The starting design was an 86-residue minibinder that laid two helices across a bacterial antibiotic biosynthesis monooxygenase.

Target sequence: MRIAKIEIAADYLDNYKAILKEEAAASVTLEPGVIAIFPMYQKENPTQIRLVEIYASQAAYQSHLKSPHFQHYKTATLKMVKSLKLVEMASLDPETMSDLFKKMK

Starting binder sequence: SNEQKARDARKMKKLIPELLNLVAKMLYLQMRINQYQRMLAAGEGTGAERREARRKIREYKRMHAELKAQGYEAARQMMEISDRND

In silico complex, binder last:
Amino acid sequence: MRIAKIEIAADYLDNYKAILKEEAAASVTLEPGVIAIFPMYQKENPTQIRLVEIYASQAAYQSHLKSPHFQHYKTATLKMVKSLKLVEMASLDPETMSDLFKKMK
Amino acid sequence: SNEQKARDARKMKKLIPELLNLVAKMLYLQMRINQYQRMLAAGEGTGAERREARRKIREYKRMHAELKAQGYEAARQMMEISDRND
Repeated sequence: MRIAKIEIAADYLDNYKAILKEEAAASVTLEPGVIAIFPMYQKENPTQIRLVEIYASQAAYQSHLKSPHFQHYKTATLKMVKSLKLVEMASLDPETMSDLFKKMK
Repeated sequence: SNEQKARDARKMKKLIPELLNLVAKMLYLQMRINQYQRMLAAGEGTGAERREARRKIREYKRMHAELKAQGYEAARQMMEISDRND
């Protein structure tokens, strides 16, 4: 599980949101290893974008970084992003959760 | 404060498995929706069975939407904690 904290330049906010929505949908649809993405923004500070991201494994995350839709997102939004912070979250029982996702597929 | 940090750590420890459970339930519902949709697309089942399948799809989509909303609330709380710890 990963947290992304992204500050977007105000002039690009609507364009960024559209591109992010397309990338998030493509990731969940096209990559079995992308379990879920929860894009949010702070109501009082809408340029402060927040994502909670769930990947099946570290390998799934690395594969996601190489995907064409993610690469397109990075290129298209490069000038829009003022800052980016990534926070990695660990599961207390990662093996059990991985098995749960396998059973559901 | 140290008390706030302790409360935040306990809450985060609870939120992570809660969100994972919500997502697991959403994946199950999506799998069942897909199964019924494939049955209907293939023209399988009696009229009664297809009617029941359409009813189940509507029910499961409603449940999925409710779980998704709960997932966003859990994610919002996780982000509040993470922002305080910045």

All structures and binding effects described here were computed, and none was measured.

On the binder's first helix, Ile16, Leu19, Leu20 and Val23 covered a hydrophobic patch of the target's strands formed by Met1, Ala36, Phe38 and Ile54, while binder Ala24 and Leu27 reached the target's helical Leu100, Phe101 and Met104. On the second helix, Tyr72 and Ala75 rested against target Phe38 and Met40. Near the binder's end, Ser82, Asp83 and Asp86 made polar contacts around target Lys5. Each trial applied one or more swaps to the reference, meaning the best binder so far.

Trial 1 was Lys25Met, and its predicted binding outlook was strongly negative. Binder Lys25, on the first helix, had only grazed target Met104, yet with methionine there the binder could not be placed reliably. So slight a contact did not explain so large a loss.

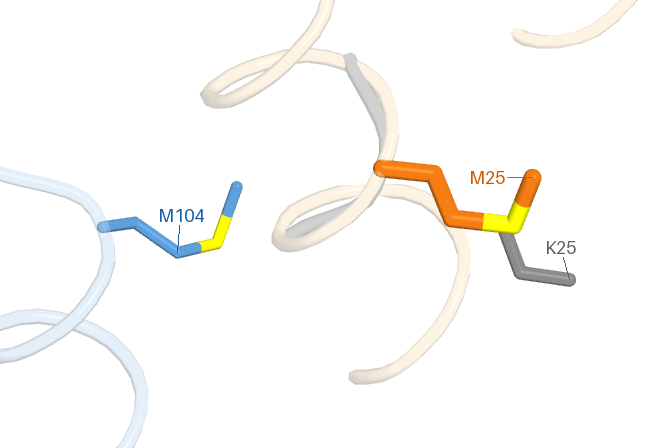
Lys25Met near target Met104, laid onto the reference pose, with the old side chain gray, the new one orange and the target blue. Throughout, dashed lines are the polar contacts of just the one model drawn; some don't hold up in repeat predictions, and the text doesn't count them.

For Tyr72Met, in trial 2, the interface was predicted to bind far worse. The binder's tyrosine had lain against target Phe38, Pro39 and Met40, and the variant had no dependable pose. A flexible methionine probably could not replace the broad, rigid face of the ring.

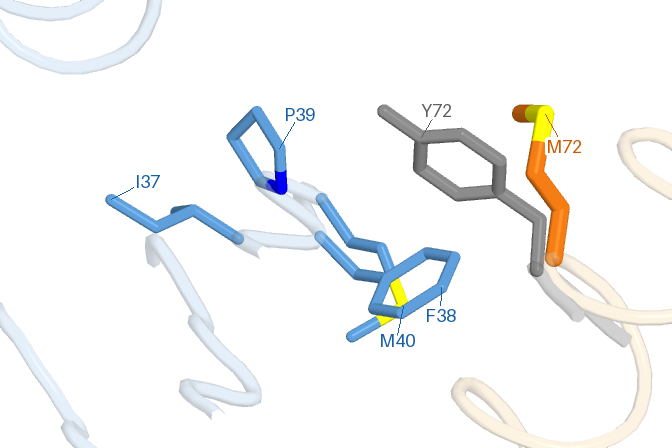
Tyr72Met laid onto the reference pose, beside target Phe38, Pro39 and Met40.

In trial 3, computed binding strength for Leu20Phe seemed lower than for the reference. Binder Leu20 had nestled among target Met1, Ile54 and Met97. Phenylalanine kept the position hydrophobic but left the binding mode uncertain, suggesting that extra nonpolar bulk alone did not suit this site.

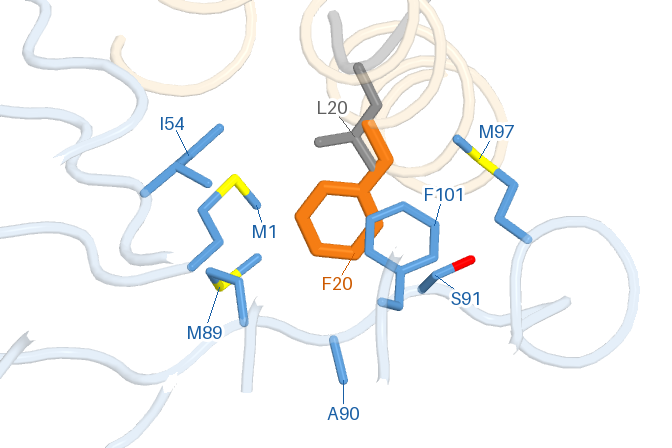
Leu20Phe among target Met1, Ile54, Met97 and Phe101.

With Lys25Arg/Tyr72Arg, in trial 4, modelled binding deteriorated sharply, and no trustworthy pose emerged. The first swap kept a positive charge near target Met104, while the second put a charge where the tyrosine had covered target Phe38, Pro39 and Met40. The latter looked more disruptive chemically, but their effects were not separated.

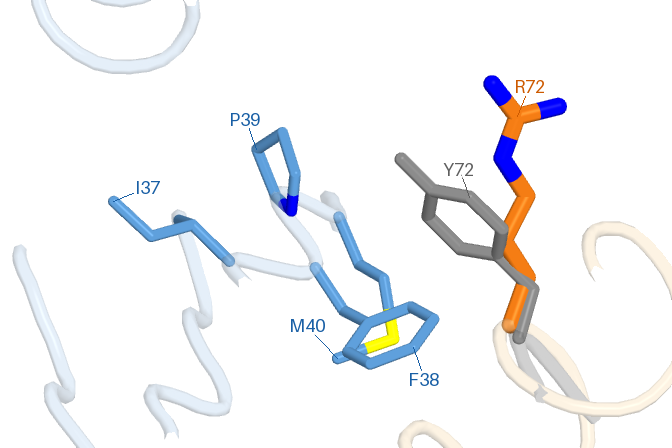
Tyr72Arg laid onto the reference pose, with target Ile37, Phe38, Pro39 and Met40.

Trial 5 tested Leu20Tyr, whose predicted binding outlook was positive. The tyrosine kept leucine's contacts with target Met1, Ile54 and Met97, reached target Phe101, and formed a hydrogen bond to the backbone of Met1. Since phenylalanine lacks only the hydroxyl and had fared worse, that bond plausibly held the ring in a useful position. This variant became the reference.

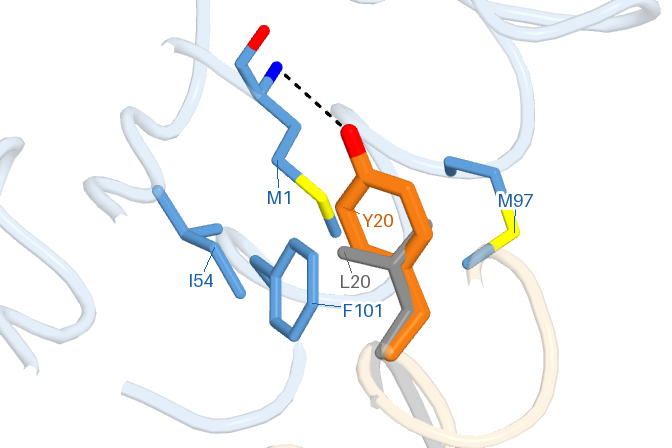
Leu20Tyr with target Met1, Ile54, Met97 and Phe101.

For Lys11Gln, in trial 6, the interface was expected to bind about as before. Neither side chain at this first-helix position made lasting contact with the target, so removing the charge apparently mattered little. The swap was not kept.

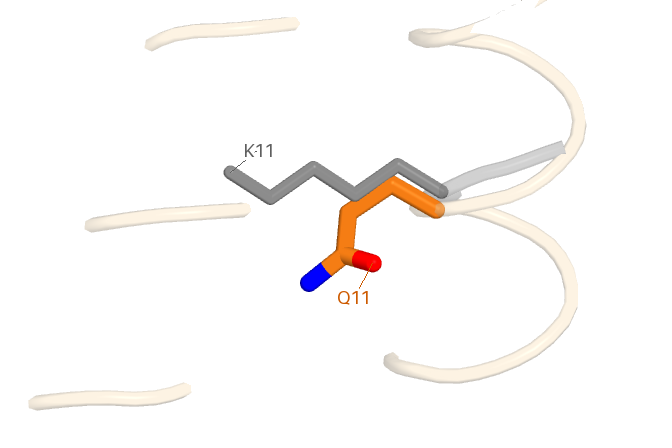
Lys11Gln, with no target residue near enough to be drawn.

In trial 7, predicted binding strength for Tyr20Trp fell below that of the reference. Tryptophan still touched target Met1, Ile54 and Met97, but lost the backbone hydrogen bond and the contact with target Phe101. Farther off, binder Asp86 stopped packing against target Lys5. The result supported the idea that position 20 benefited from a well-placed hydroxyl more than from ring size.

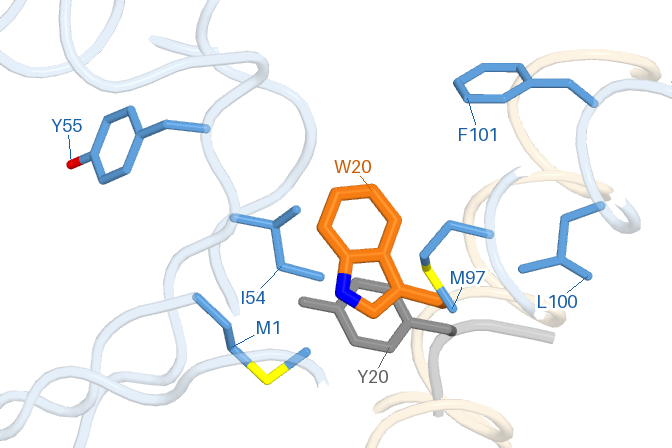
Tyr20Trp amid target Met1, Ile54, Met97 and Phe101.

With Gly71Tyr, in trial 8, computed binding weakened greatly. Binder Gly71, on the second helix, had just brushed target Phe38, and the variant could not be positioned with confidence. Glycine has no side chain, so a large ring in its place probably crowded the interface.

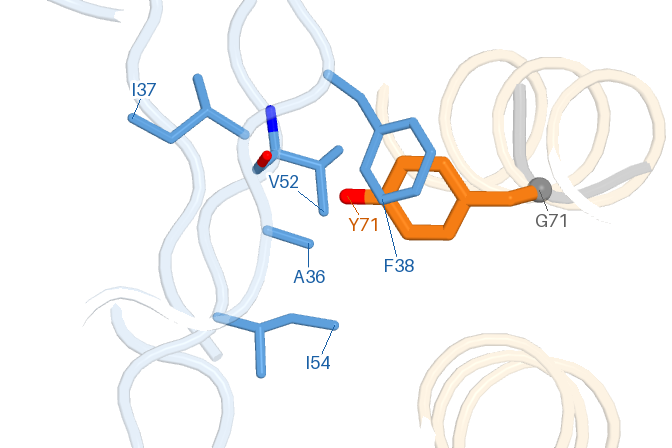
Gly71Tyr laid onto the reference pose, near target Ala36, Phe38, Val52 and Ile54.

Trial 9 was Arg76Gln, and its predicted binding outlook was neutral. Both side chains merely skimmed target Met40 from the second helix. Binder Met79 picked up contacts with target Met40 and Val52, but these brought no evident benefit, and the reference stayed as it was.

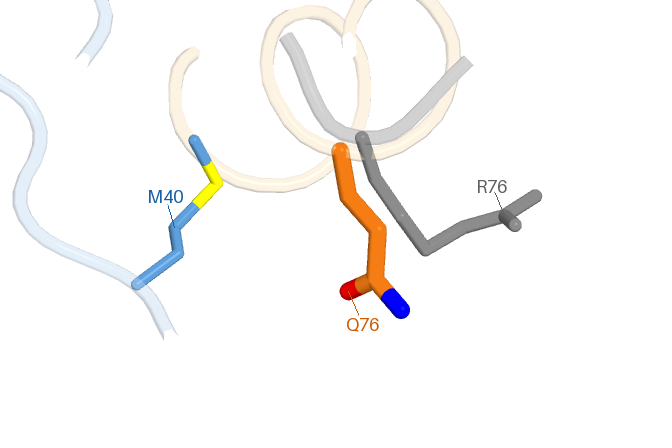
Arg76Gln beside target Met40.

For Tyr72His/Arg76Val, in trial 10, the modelled interface bound far worse, with no reliable pose. Histidine offered a smaller, more polar ring to target Phe38, Pro39 and Met40, while valine, which helices tend to disfavor, replaced an arginine at the fringe of Met40. Earlier single swaps pointed toward the lost tyrosine as the cause, though valine may have contributed.

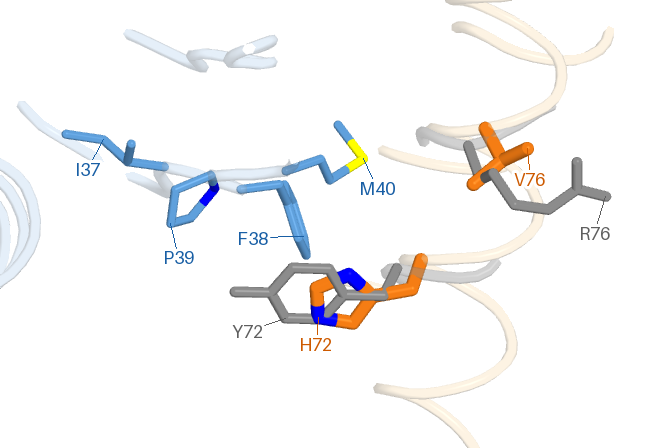
Tyr72His/Arg76Val with target Ile37, Phe38, Pro39 and Met40.

In trial 11, computed binding strength for Ala74Val/Met78Ile was higher than for the reference. On the second helix, position 74 made no persistent target contact before or after, and Ile78 leaned on target Met1 as methionine had. Binder Leu19 even lost its contact with Met1. The contacts did not explain the gain, and neither swap could be credited alone. Both were carried forward alongside Tyr20.

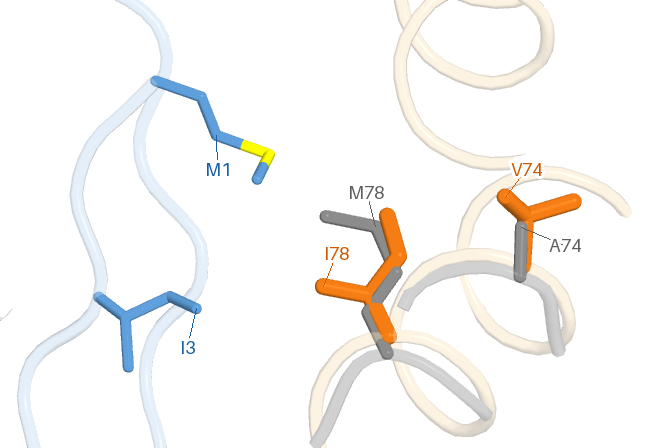
Ala74Val/Met78Ile near target Met1 and Ile3.

With Ile16Val/Leu19Ala, in trial 12, predicted binding deteriorated steeply. Binder Val16 held on to target Met1 but no longer reached Met89. Binder Ala19 gave up leucine's packing against target Phe38 and Ile54 and scarcely met Met1. Shortening both first-helix side chains probably left a hollow in the hydrophobic interface, which a new contact between binder Val23 and target Ile35 did not offset.

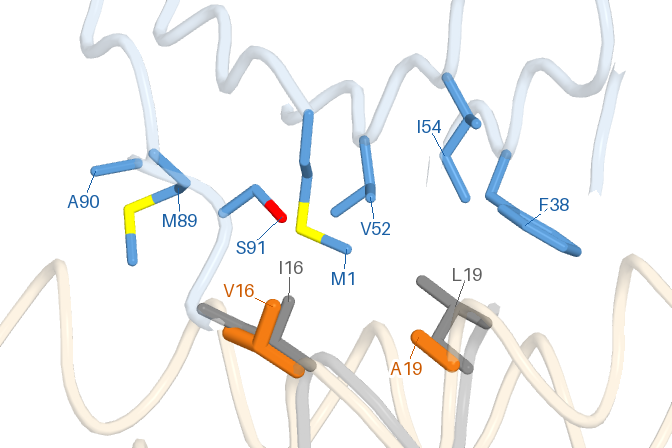
Ile16Val/Leu19Ala with target Met1, Phe38, Ile54 and Met89.

Trial 13 tested Tyr72Val, and the computed binding outlook was strongly negative. Valine retained contact with target Phe38 but not Pro39 or Met40, and binder Met79 lost touch with target Lys5. As with methionine at position 72, hydrophobic character alone seemed a poor substitute for tyrosine's shape and reach.

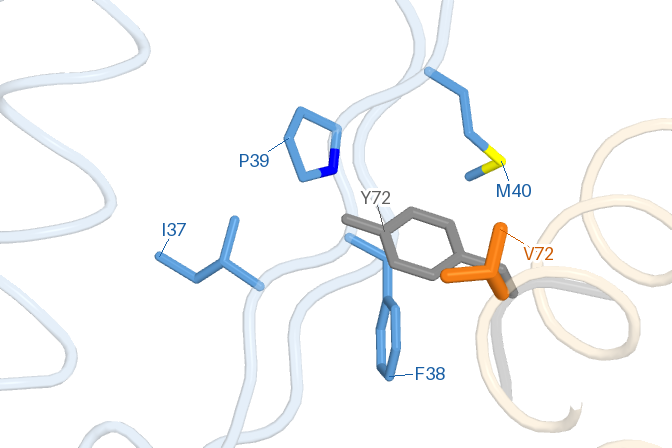
Tyr72Val beside target Phe38, Pro39 and Met40.

For Met79Thr, in trial 14, the interface was predicted to bind better. Binder Met79, late in the second helix, had touched target Ile3, Lys5 and Arg50, whereas threonine touched only Arg50. A small polar residue may have suited these charged surroundings better than a long nonpolar one, although the contacts alone did not show why. Thr79 joined the reference.

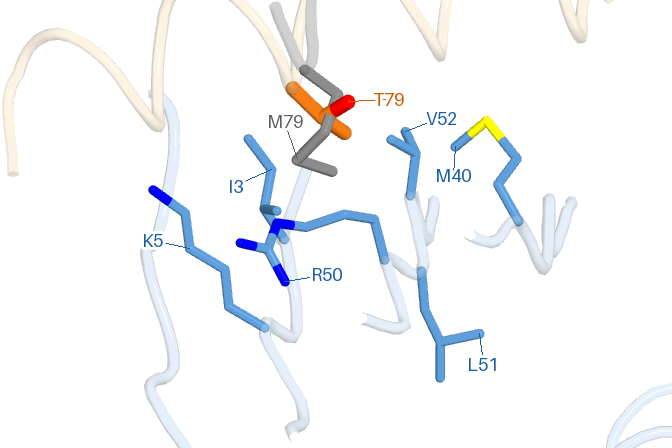
Met79Thr among target Ile3, Lys5, Met40 and Arg50.

In trial 15, modelled binding strength for Leu27Ser/Asp83Gly was far below that of the reference, and the pose was uncertain. Binder Leu27 had rested on target Phe101, while binder Asp83 had formed salt bridges with target Lys5 and Arg50 and a hydrogen bond with Gln42. The swaps removed a hydrophobic side chain and a complementary charge together, so either or both could have caused the loss.

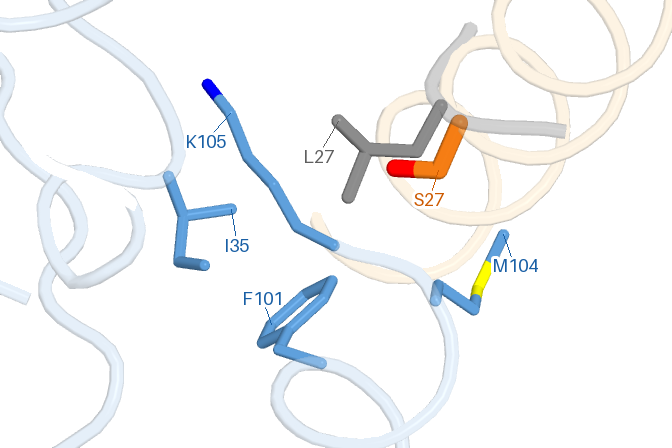
Leu27Ser laid onto the reference pose, near target Ile35, Phe101 and Met104.

With Ser82Glu, in trial 16, predicted binding worsened greatly. Binder Ser82 had made hydrogen bonds to target Lys5, including one involving the backbone. Although an acid might seem a natural partner for lysine, glutamate found no stable target contact, and the binder adopted a different pose. The site probably depended on serine's short reach and geometry.

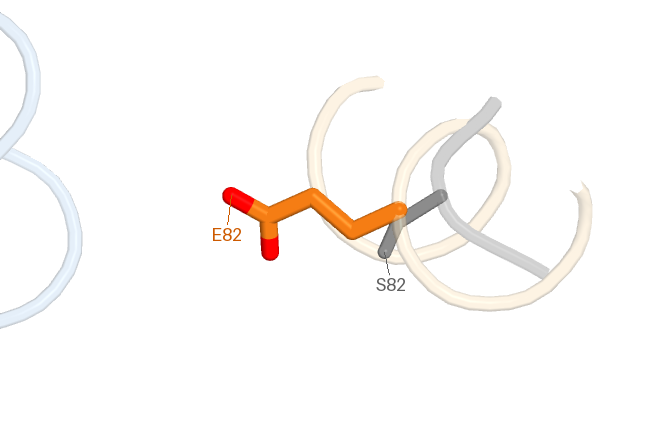
Ser82Glu, with the earlier binder laid onto the new pose and no target residue close enough to be drawn.

Trial 17 was Ala24Gly/Tyr28Ala, with a neutral predicted binding outlook. On the first helix, Ala24's packing against target Met104 dwindled to a glancing touch, and Tyr28's faint contact with the same residue disappeared. This edge of the interface apparently contributed little, and the swaps were not kept.

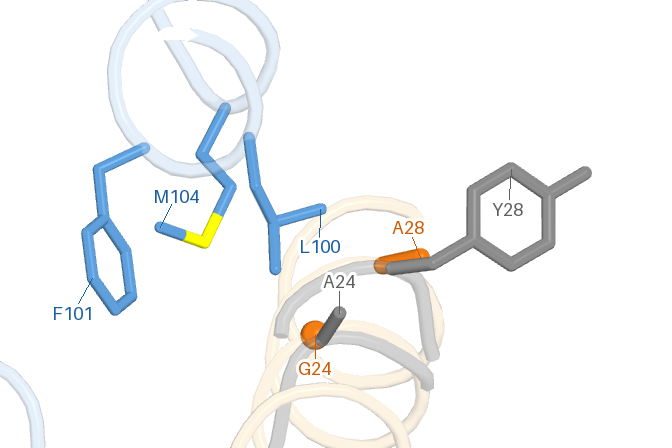
Ala24Gly/Tyr28Ala with target Leu100, Phe101 and Met104.

The best design overall was the variant from trial 14, carrying Leu20Tyr/Ala74Val/Met78Ile/Met79Thr. It was predicted to bind far better than the start, with a confidently modelled interface.

Final binder sequence: SNEQKARDARKMKKLIPELYNLVAKMLYLQMRINQYQRMLAAGEGTGAERREARRKIREYKRMHAELKAQGYEVARQITEISDRND

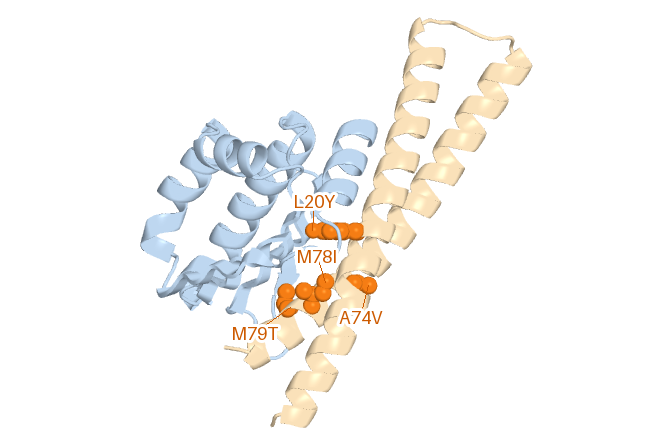
The final complex, with the target pale blue, the binder pale orange and the side chains that differ from the start shown as orange spheres.

Against this target, the predictions favored a well-filled hydrophobic interface built around two binder tyrosines. Tyr20 combined packing against target Ile54, Met97 and Phe101 with a hydrogen bond to the backbone of target Met1, and outranked leucine, phenylalanine and tryptophan. Tyr72 spanned target Phe38, Pro39 and Met40, and every variant lacking it fared far worse. The predictions also preferred the larger aliphatic pair Ile16 and Leu19 over the target's strands, Val74 and Ile78 taken together, and glycine over a bulky ring at binder position 71.

Around target Lys5, Arg50 and Lys85, the favored binder offered small polar side chains at Thr79 and Ser82 and acids at Asp83 and Asp86, though neither acid was tested alone. Binder positions 11, 24, 28 and 76 each tolerated a change. The predictions argued against replacing either tyrosine, shortening Ile16 and Leu19 together, stripping Leu27 and Asp83 together, or placing methionine at binder position 25 or glutamate at 82.